Mutating a minibinder against a Capitella teleta TIR domain

The target is a TIR domain-containing protein from Capitella teleta.

Target sequence: MFDGEYDAFVSFAWDDREAVRTVSESLEGEHGFSCCLHDRDFHPAQPFLDQMGRSMDASRRVLCFLSPDFVKSKYCVWEFKHSFEEDDLRGMRRLVAILLEPVNDTDFDKTNEVVRKYISKFTYLDINDPDFMVKLLRIMARGKG

Starting binder sequence: MLSEESRERLYEIFGPDPTLEDLAELIYNMGGLPDDEEIIALAPPLGVTAEELRRAYEEYARRRRAR

Backbone model:
């Protein structure tokens, strides 16, 4: 059993929240995984910035929902980069990239190149894939006792 | 007052000189909540008032909702 706080930390740009909630509600309601969404789950009496890193580091997976808004957000890119670097330190891959909509070459620059490099080298999921939830559930089930 | 962890996080996200626009983006992506305690803590290090920061956030949010 994972001893961390959540099965999945959910990283997303605020304007994508509707699509993201559809996925997180399915993971929780239909499949029993626990998800951390900052707008719902952060403790109101604690600083947001402190909880941001702690919740992500305590989660078994980090689900990053990629979109043009995601890659243009310094906040979201930091979460992606932090998770990617933490995975190297831990020697395990918790980061799961999920494509919500296409991200064009013009959306990338030096500040978010880590995201471009990741999706060019690593497997990622596409929310429009007919098998998206099956693939995500398989990933979520790995390492859970 | 910002904790050491929060100050370090802010630096990692935005670098040494975050702008009002950067902070407005942060607040927007936090869920659009004007948390007075966190807004009050963020403003002094940048030499701005909490009112200036709240206005910058409100303008940013208006622009995003108009899209």
């Amino acid at each position: 059993m994972f001893d961390g706080e959540y099965d999945a930390f959910v990283s997303f740009a605020w304007d994508d929240r509707e699509a993201v909630r559809t996925v997180s509600e399915s993971l929780e309601g239909e499949h029993g995984f626990s998800c951390c969404l900052h707008d719902r789950d952060f403790h109101p009496a604690q600083p947001f910035l402190d909880q941001m890193g702690r919740s992500m580091d305590a989660s078994r997976r980090v689900l990053c929902f990629l979109s043009p808004d995601f890659v243009k957000s310094k906040y979201c890119v930091w979460e992606f980069k932090h998770s990617f670097e933490e995975d190297d330190l831990r020697g395990m891959r918790r980061l799961v990239a999920i494509l919500l909509e296409p991200v064009n070459d013009t959306d990338f620059d030096k500040t978010n190149e880590v995201v471009r490099k990741y999706i060019s080298k690593f497997t990622y999921l596409d929310i429009n894939d007919p098998d998206f939830m099956v693939k995500l559930l398989r990933i979520m089930a790995r390492g859970k006792g | 007052m910002l904790s050491e962890e929060s100050r370090e996080r802010l630096y990692e996200i935005f670098g040494p000189d975050p702008t009002l626009e950067d902070l407005a983006e942060l607040i927007y992506n936090m869920g659009g909540l004007p948390d007075d305690e966190e807004i009050i803590a963020l403003a002094p290090p940048l030499g701005v008032t909490a009112e200036e920061l709240r206005r910058a956030y409100e303008e940013y949010a208006r622009r995003r909702r108009a899209r």

All structures and changes in binding described here are computed predictions, not measurements.

The first mutant combines p.Ile13Asn in binder helix 1 with p.Tyr28Arg in helix 2, and is predicted to be very harmful. In the starting design, our initial template, Ile13 rests against the target's Met52, Lys74 and Trp78, while Tyr28 lies on target Trp14 and Asp15 and hydrogen-bonds to the latter. The mutant yields no reliable bound arrangement. Losing nonpolar surface at both sites is a plausible cause, but either mutation could be responsible.

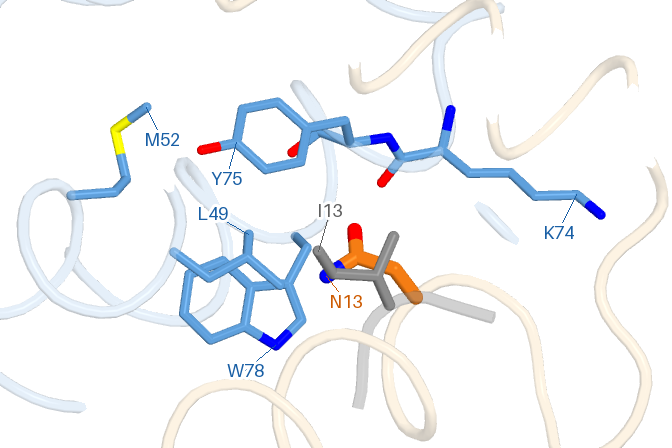
The p.Ile13Asn site near target Met52, Lys74 and Trp78, with the old side chain gray, the new one orange and target residues blue. Here and below, any dashes link polar atoms that lie close in one sampled model; the description keeps to bonds found in a majority of the models.

The loop mutation p.Leu33Asn is predicted to be harmless. Neither side chain keeps a steady hold on the target, so there is little to gain or lose. The template stays as it is.

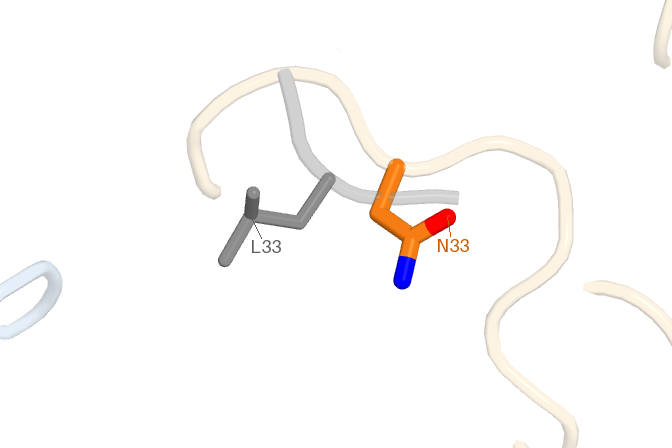
The p.Leu33Asn site, with no target residue close enough to draw.

In helix 2, p.Asn29Gln is predicted to be helpful and becomes part of the template. Like asparagine, glutamine hydrogen-bonds to the backbone of target Trp14, lies against Tyr75 and uses its own backbone to bond with His38. It also reaches target Ser73. The extra methylene probably lets the amide fill this site better while keeping its polar partner. Elsewhere, binder Leu10 meets target Leu49, although Glu25 and Glu38 give up some contacts.

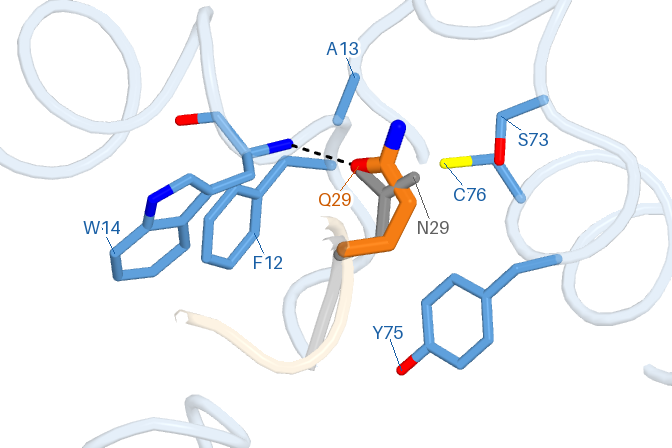
The p.Asn29Gln site with target Trp14, Ser73 and Tyr75.

Pairing p.Leu26Met with p.Gln29Arg, both in helix 2, is predicted to be severely harmful, so the pair is dropped. The template's Leu26 sits against target Leu49 and Tyr75, with Gln29 also touching Tyr75. The mutant cannot be placed on the target with confidence. A long, charged arginine may fit poorly where a neutral amide sat, though the methionine could also contribute.

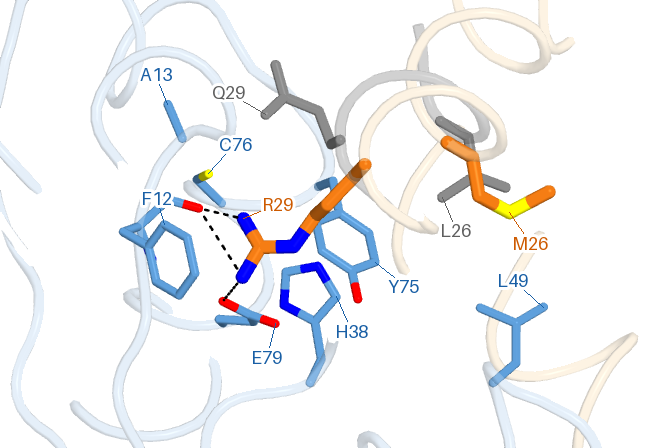
The p.Leu26Met and p.Gln29Arg sites with target His38, Leu49 and Tyr75.

Shortening a helix 2 side chain with p.Met30Ala is predicted to be harmless. Alanine still touches target Phe48, and the hydrogen bond to target His38 survives, since it comes from the binder's backbone. Methionine's length seems dispensable in this template, which is left unchanged.

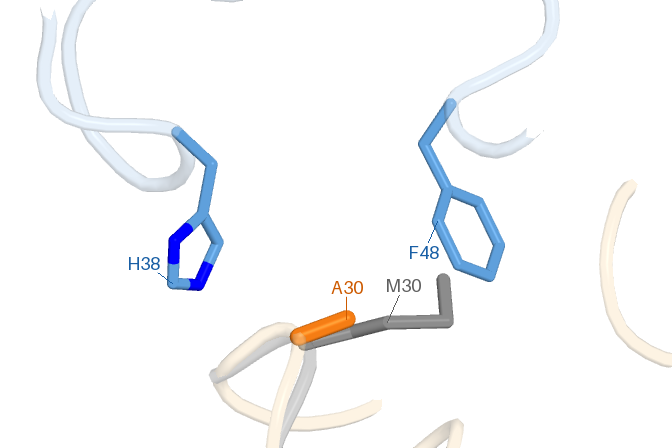
The p.Met30Ala site with target His38 and Phe48.

Tried again, now alongside Gln29, p.Leu33Asn is still predicted to be harmless. The position remains without a steady target partner, and small contact shifts at binder Met30 and Glu38 bring no net benefit. Leucine stays.

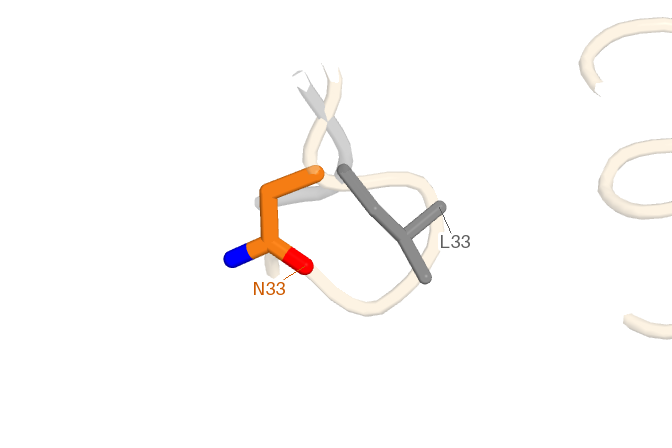
The p.Leu33Asn site, with no target residue within drawing range.

For p.Glu25Phe in helix 2, the prediction is harmless as well. Glutamate touches target Ser73 and hydrogen-bonds to it, whereas phenylalanine leans on Ser73 and Tyr75 without that bond. The added aromatic contact may offset the lost polar one. The template keeps Glu25.

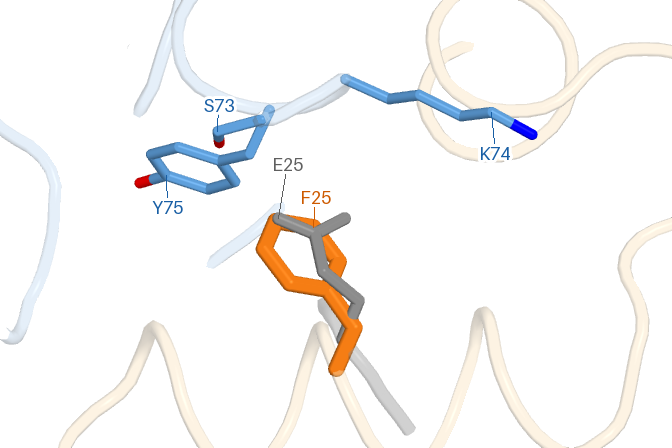
The p.Glu25Phe site with target Ser73, Lys74 and Tyr75.

A mutant carrying p.Ser3Thr in the N-terminal loop and p.Gln29Leu is predicted to be very harmful and is discarded. Threonine preserves serine's hydrogen bond to target Asp50. Leucine keeps the contacts with target Tyr75 and His38, but loses Ser73 and has no amide to bond with the Trp14 backbone. Position 29 is therefore the likelier culprit: a backbone group left without its polar partner can be costly.

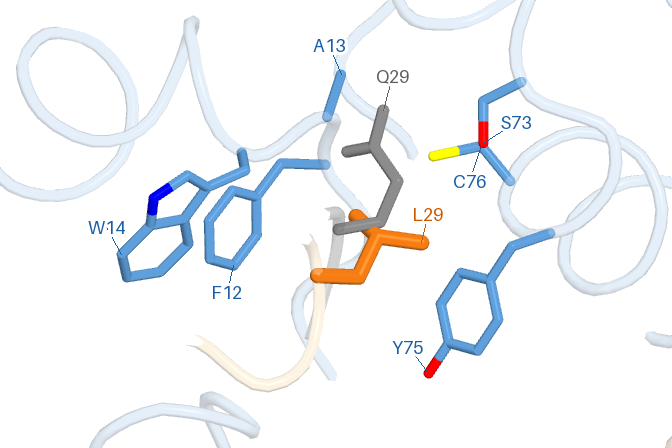
The p.Gln29Leu site with target Trp14, Ser73 and Tyr75.

Together, p.Glu12Ile in helix 1 and p.Leu26Phe are predicted to be strongly harmful, and neither is kept. Isoleucine still touches target Trp78 but cannot make glutamate's hydrogen bond to it. Phenylalanine meets the same target residues as leucine, Leu49 and Tyr75, while binder Arg9 and Ile13 both lose Met52. The larger ring may push helix 1 out of place, though this mutant cannot separate the two effects.

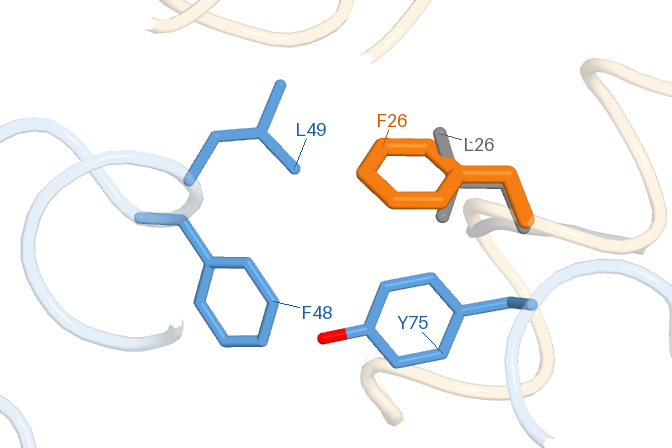
The p.Leu26Phe site with target Phe48, Leu49 and Tyr75.

The combination of p.Arg9Lys in helix 1 and p.Gln29Met is predicted to be harmful, leaving the template unchanged. Arg9 spans target Leu49, Met52 and Trp78 and hydrogen-bonds to the Leu49 backbone. Lysine has the same charge but retains only Trp78. Methionine adds contact with target Ala13, yet forfeits the bond to the Trp14 backbone. Both mutations remove a hydrogen bond to the target's main chain, so either may matter.

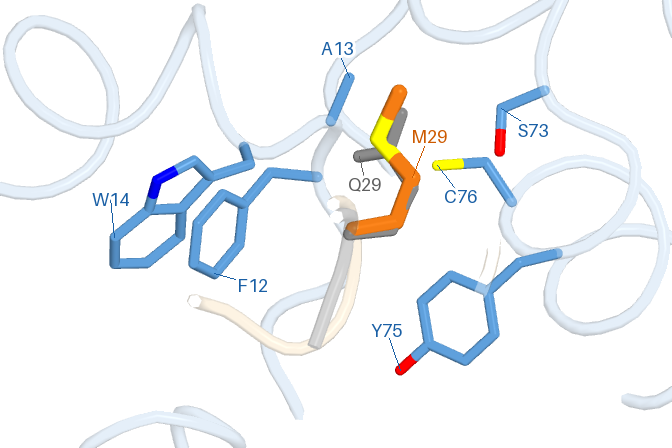
The p.Gln29Met site with target Ala13, Trp14, Ser73 and Tyr75.

With p.Asp35Pro in the loop before helix 3 and p.Ile40Ala within that helix, the mutant is predicted to be helpful, and it becomes the template. Direct contacts explain little: neither original residue steadily touches the target, nor does Ala40, and Pro35 only grazes target Pro44. Binder Glu38 does settle back against target Pro47 and Phe48. Proline restricts backbone motion and alanine favors helices, so the pair may help position this segment.

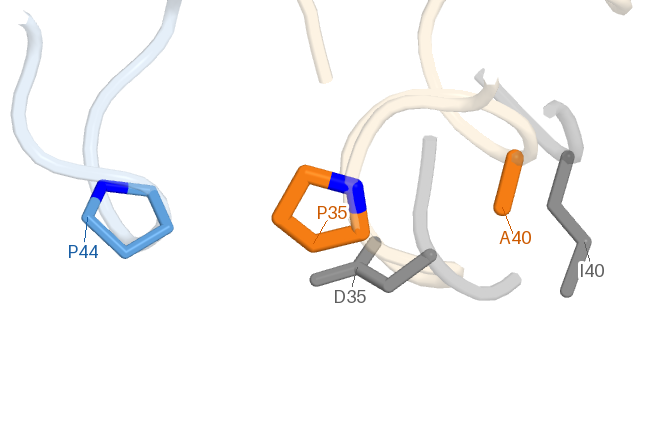
The p.Asp35Pro and p.Ile40Ala sites with target Pro44.

In helix 1, p.Glu5Leu with p.Arg9Glu is predicted to be harmful and is not carried forward. Leu5 contacts target Leu49, removing an awkward approach of Glu5 to the like-charged Asp50 but also a salt bridge to target Arg54. Glu9 merely brushes Leu49, giving up arginine's backbone bond and its contacts with Met52 and Trp78. Binder Ser3 and Ser6 lose contacts too. A short acidic side chain near Asp50 may loosen this end of the helix.

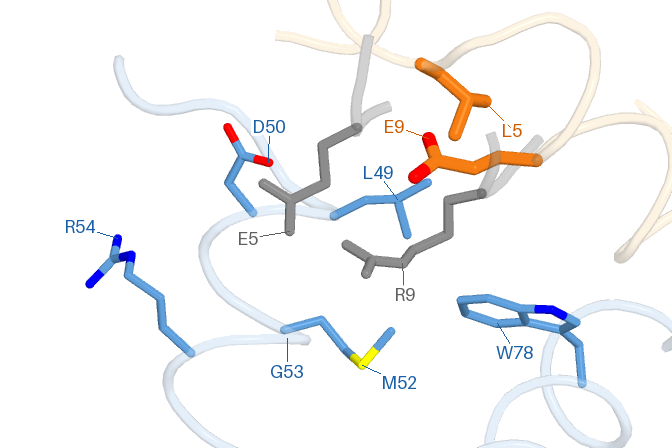
The p.Glu5Leu and p.Arg9Glu sites with target Leu49, Asp50, Met52, Arg54 and Trp78.

Combining p.Ser3Thr with p.Arg64Met in helix 4 is predicted to be harmless, and the template stands. Thr3 again bonds to target Asp50, which strengthens the suspicion that Leu29 caused the earlier decline. Met64 loses arginine's salt bridges to target Asp15 and Asp69, only skimming Asp15. Such bridges may be worth little here, perhaps because water competes for the charged groups.

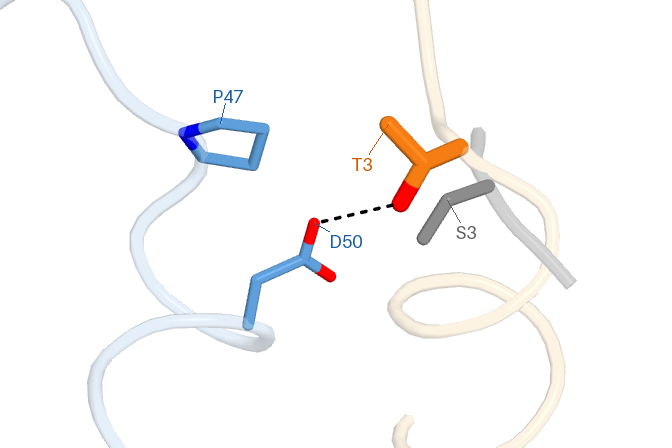
The p.Ser3Thr site with target Pro47 and Asp50.

The helix 1 pair p.Ser6Gln and p.Phe14Leu is predicted to be helpful, and both enter the template. Gln6 lacks serine's main-chain bond to target Asp50, but keeps a side-chain bond, still touches Leu49 and now lies along Asp50 as well. Leu14 rests on target Lys74, as phenylalanine did, and adds a hydrogen bond to it through the binder backbone. Binder Leu2 gains target Leu49, Ile13 gains Tyr75 and Arg9 bonds to the Met52 backbone, while Ser3 and Glu5 leave Asp50. The helix seems to sit better, though neither mutation can be credited alone.

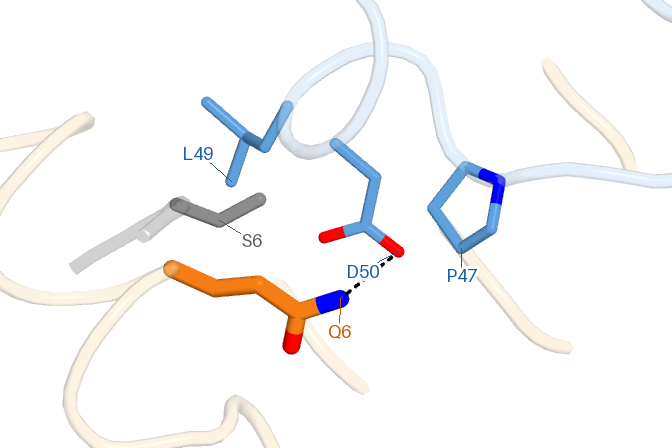
The p.Ser6Gln site with target Pro47, Leu49 and Asp50.

Next, p.Glu5Arg with p.Glu12Ala is predicted to be harmless and is not adopted. Position 5 now has no steady target contact with either charge. Ala12 keeps only a faint touch on target Trp78, where glutamate lay against it. This tolerance hints that Phe26 mattered more than Ile12 earlier, although the template has since changed.

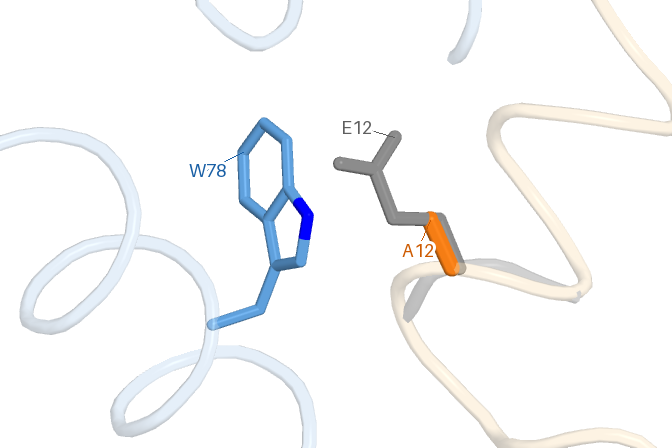
The p.Glu12Ala site with target Trp78.

On its own, p.Arg9His is predicted to be harmful, so arginine stays. Arg9 lies against target Trp78 and bonds to the Met52 backbone. Histidine bonds to the Leu49 backbone instead and loses Trp78, while binder Met30 loses target Met52, and Pro34 and Glu38 lose Phe48. Taken with the lysine and glutamate mutants, this suggests that the site favors arginine's combination of reach and a flat, hydrogen-bonding guanidinium group.

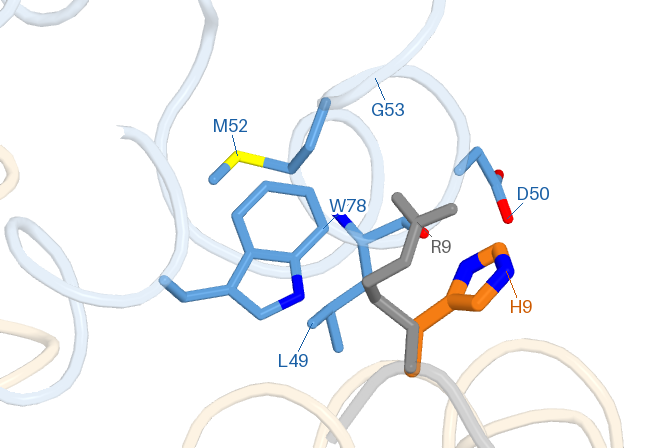
The p.Arg9His site with target Leu49, Met52 and Trp78.

The best design overall carries p.Ser6Gln, p.Phe14Leu, p.Asn29Gln, p.Asp35Pro and p.Ile40Ala. It is predicted to bind far better than the start, with a confidently modelled interface.

Final binder sequence: MLSEEQRERLYEILGPDPTLEDLAELIYQMGGLPPDEEIAALAPPLGVTAEELRRAYEEYARRRRAR

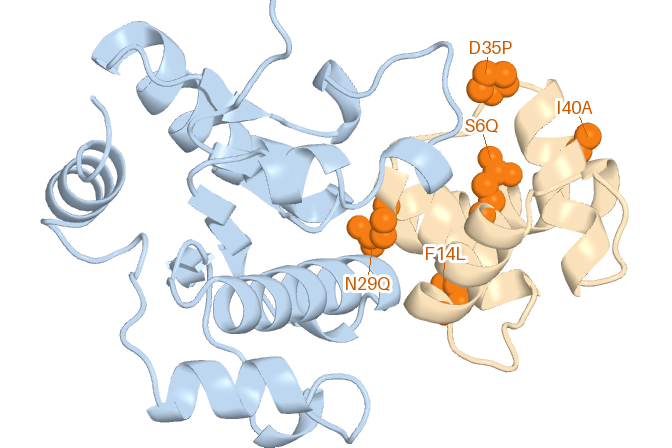
The final complex, with the target pale blue, the binder pale orange and side chains that differ from the start as orange spheres.

The predictions favor a binder whose first two helices cover the target's nonpolar Phe48, Leu49, Met52, Tyr75 and Trp78 while supplying well-placed hydrogen bonds. The clearest preferences are glutamine at binder position 29, bonding to the target Trp14 backbone, and arginine at 9, reaching Trp78 and the Met52 backbone. Ile13, Leu26 and Tyr28 look worth preserving as two aliphatic side chains and a hydrogen-bonding aromatic one, though each was changed only in a double mutant. Gln6 with Leu14, against target Asp50 and Lys74, is favored as a pair, as is Pro35 with Ala40 away from the main contacts.

Binder positions 3, 5, 12, 25, 30, 33 and 64 each accept a substitution with little predicted effect. The predictions argue against replacing Arg9, even with lysine, and against a nonpolar or charged side chain at 29. More tentatively, they disfavor extra bulk at 26 and the combination of a polar residue at 13 with a charged one at 28.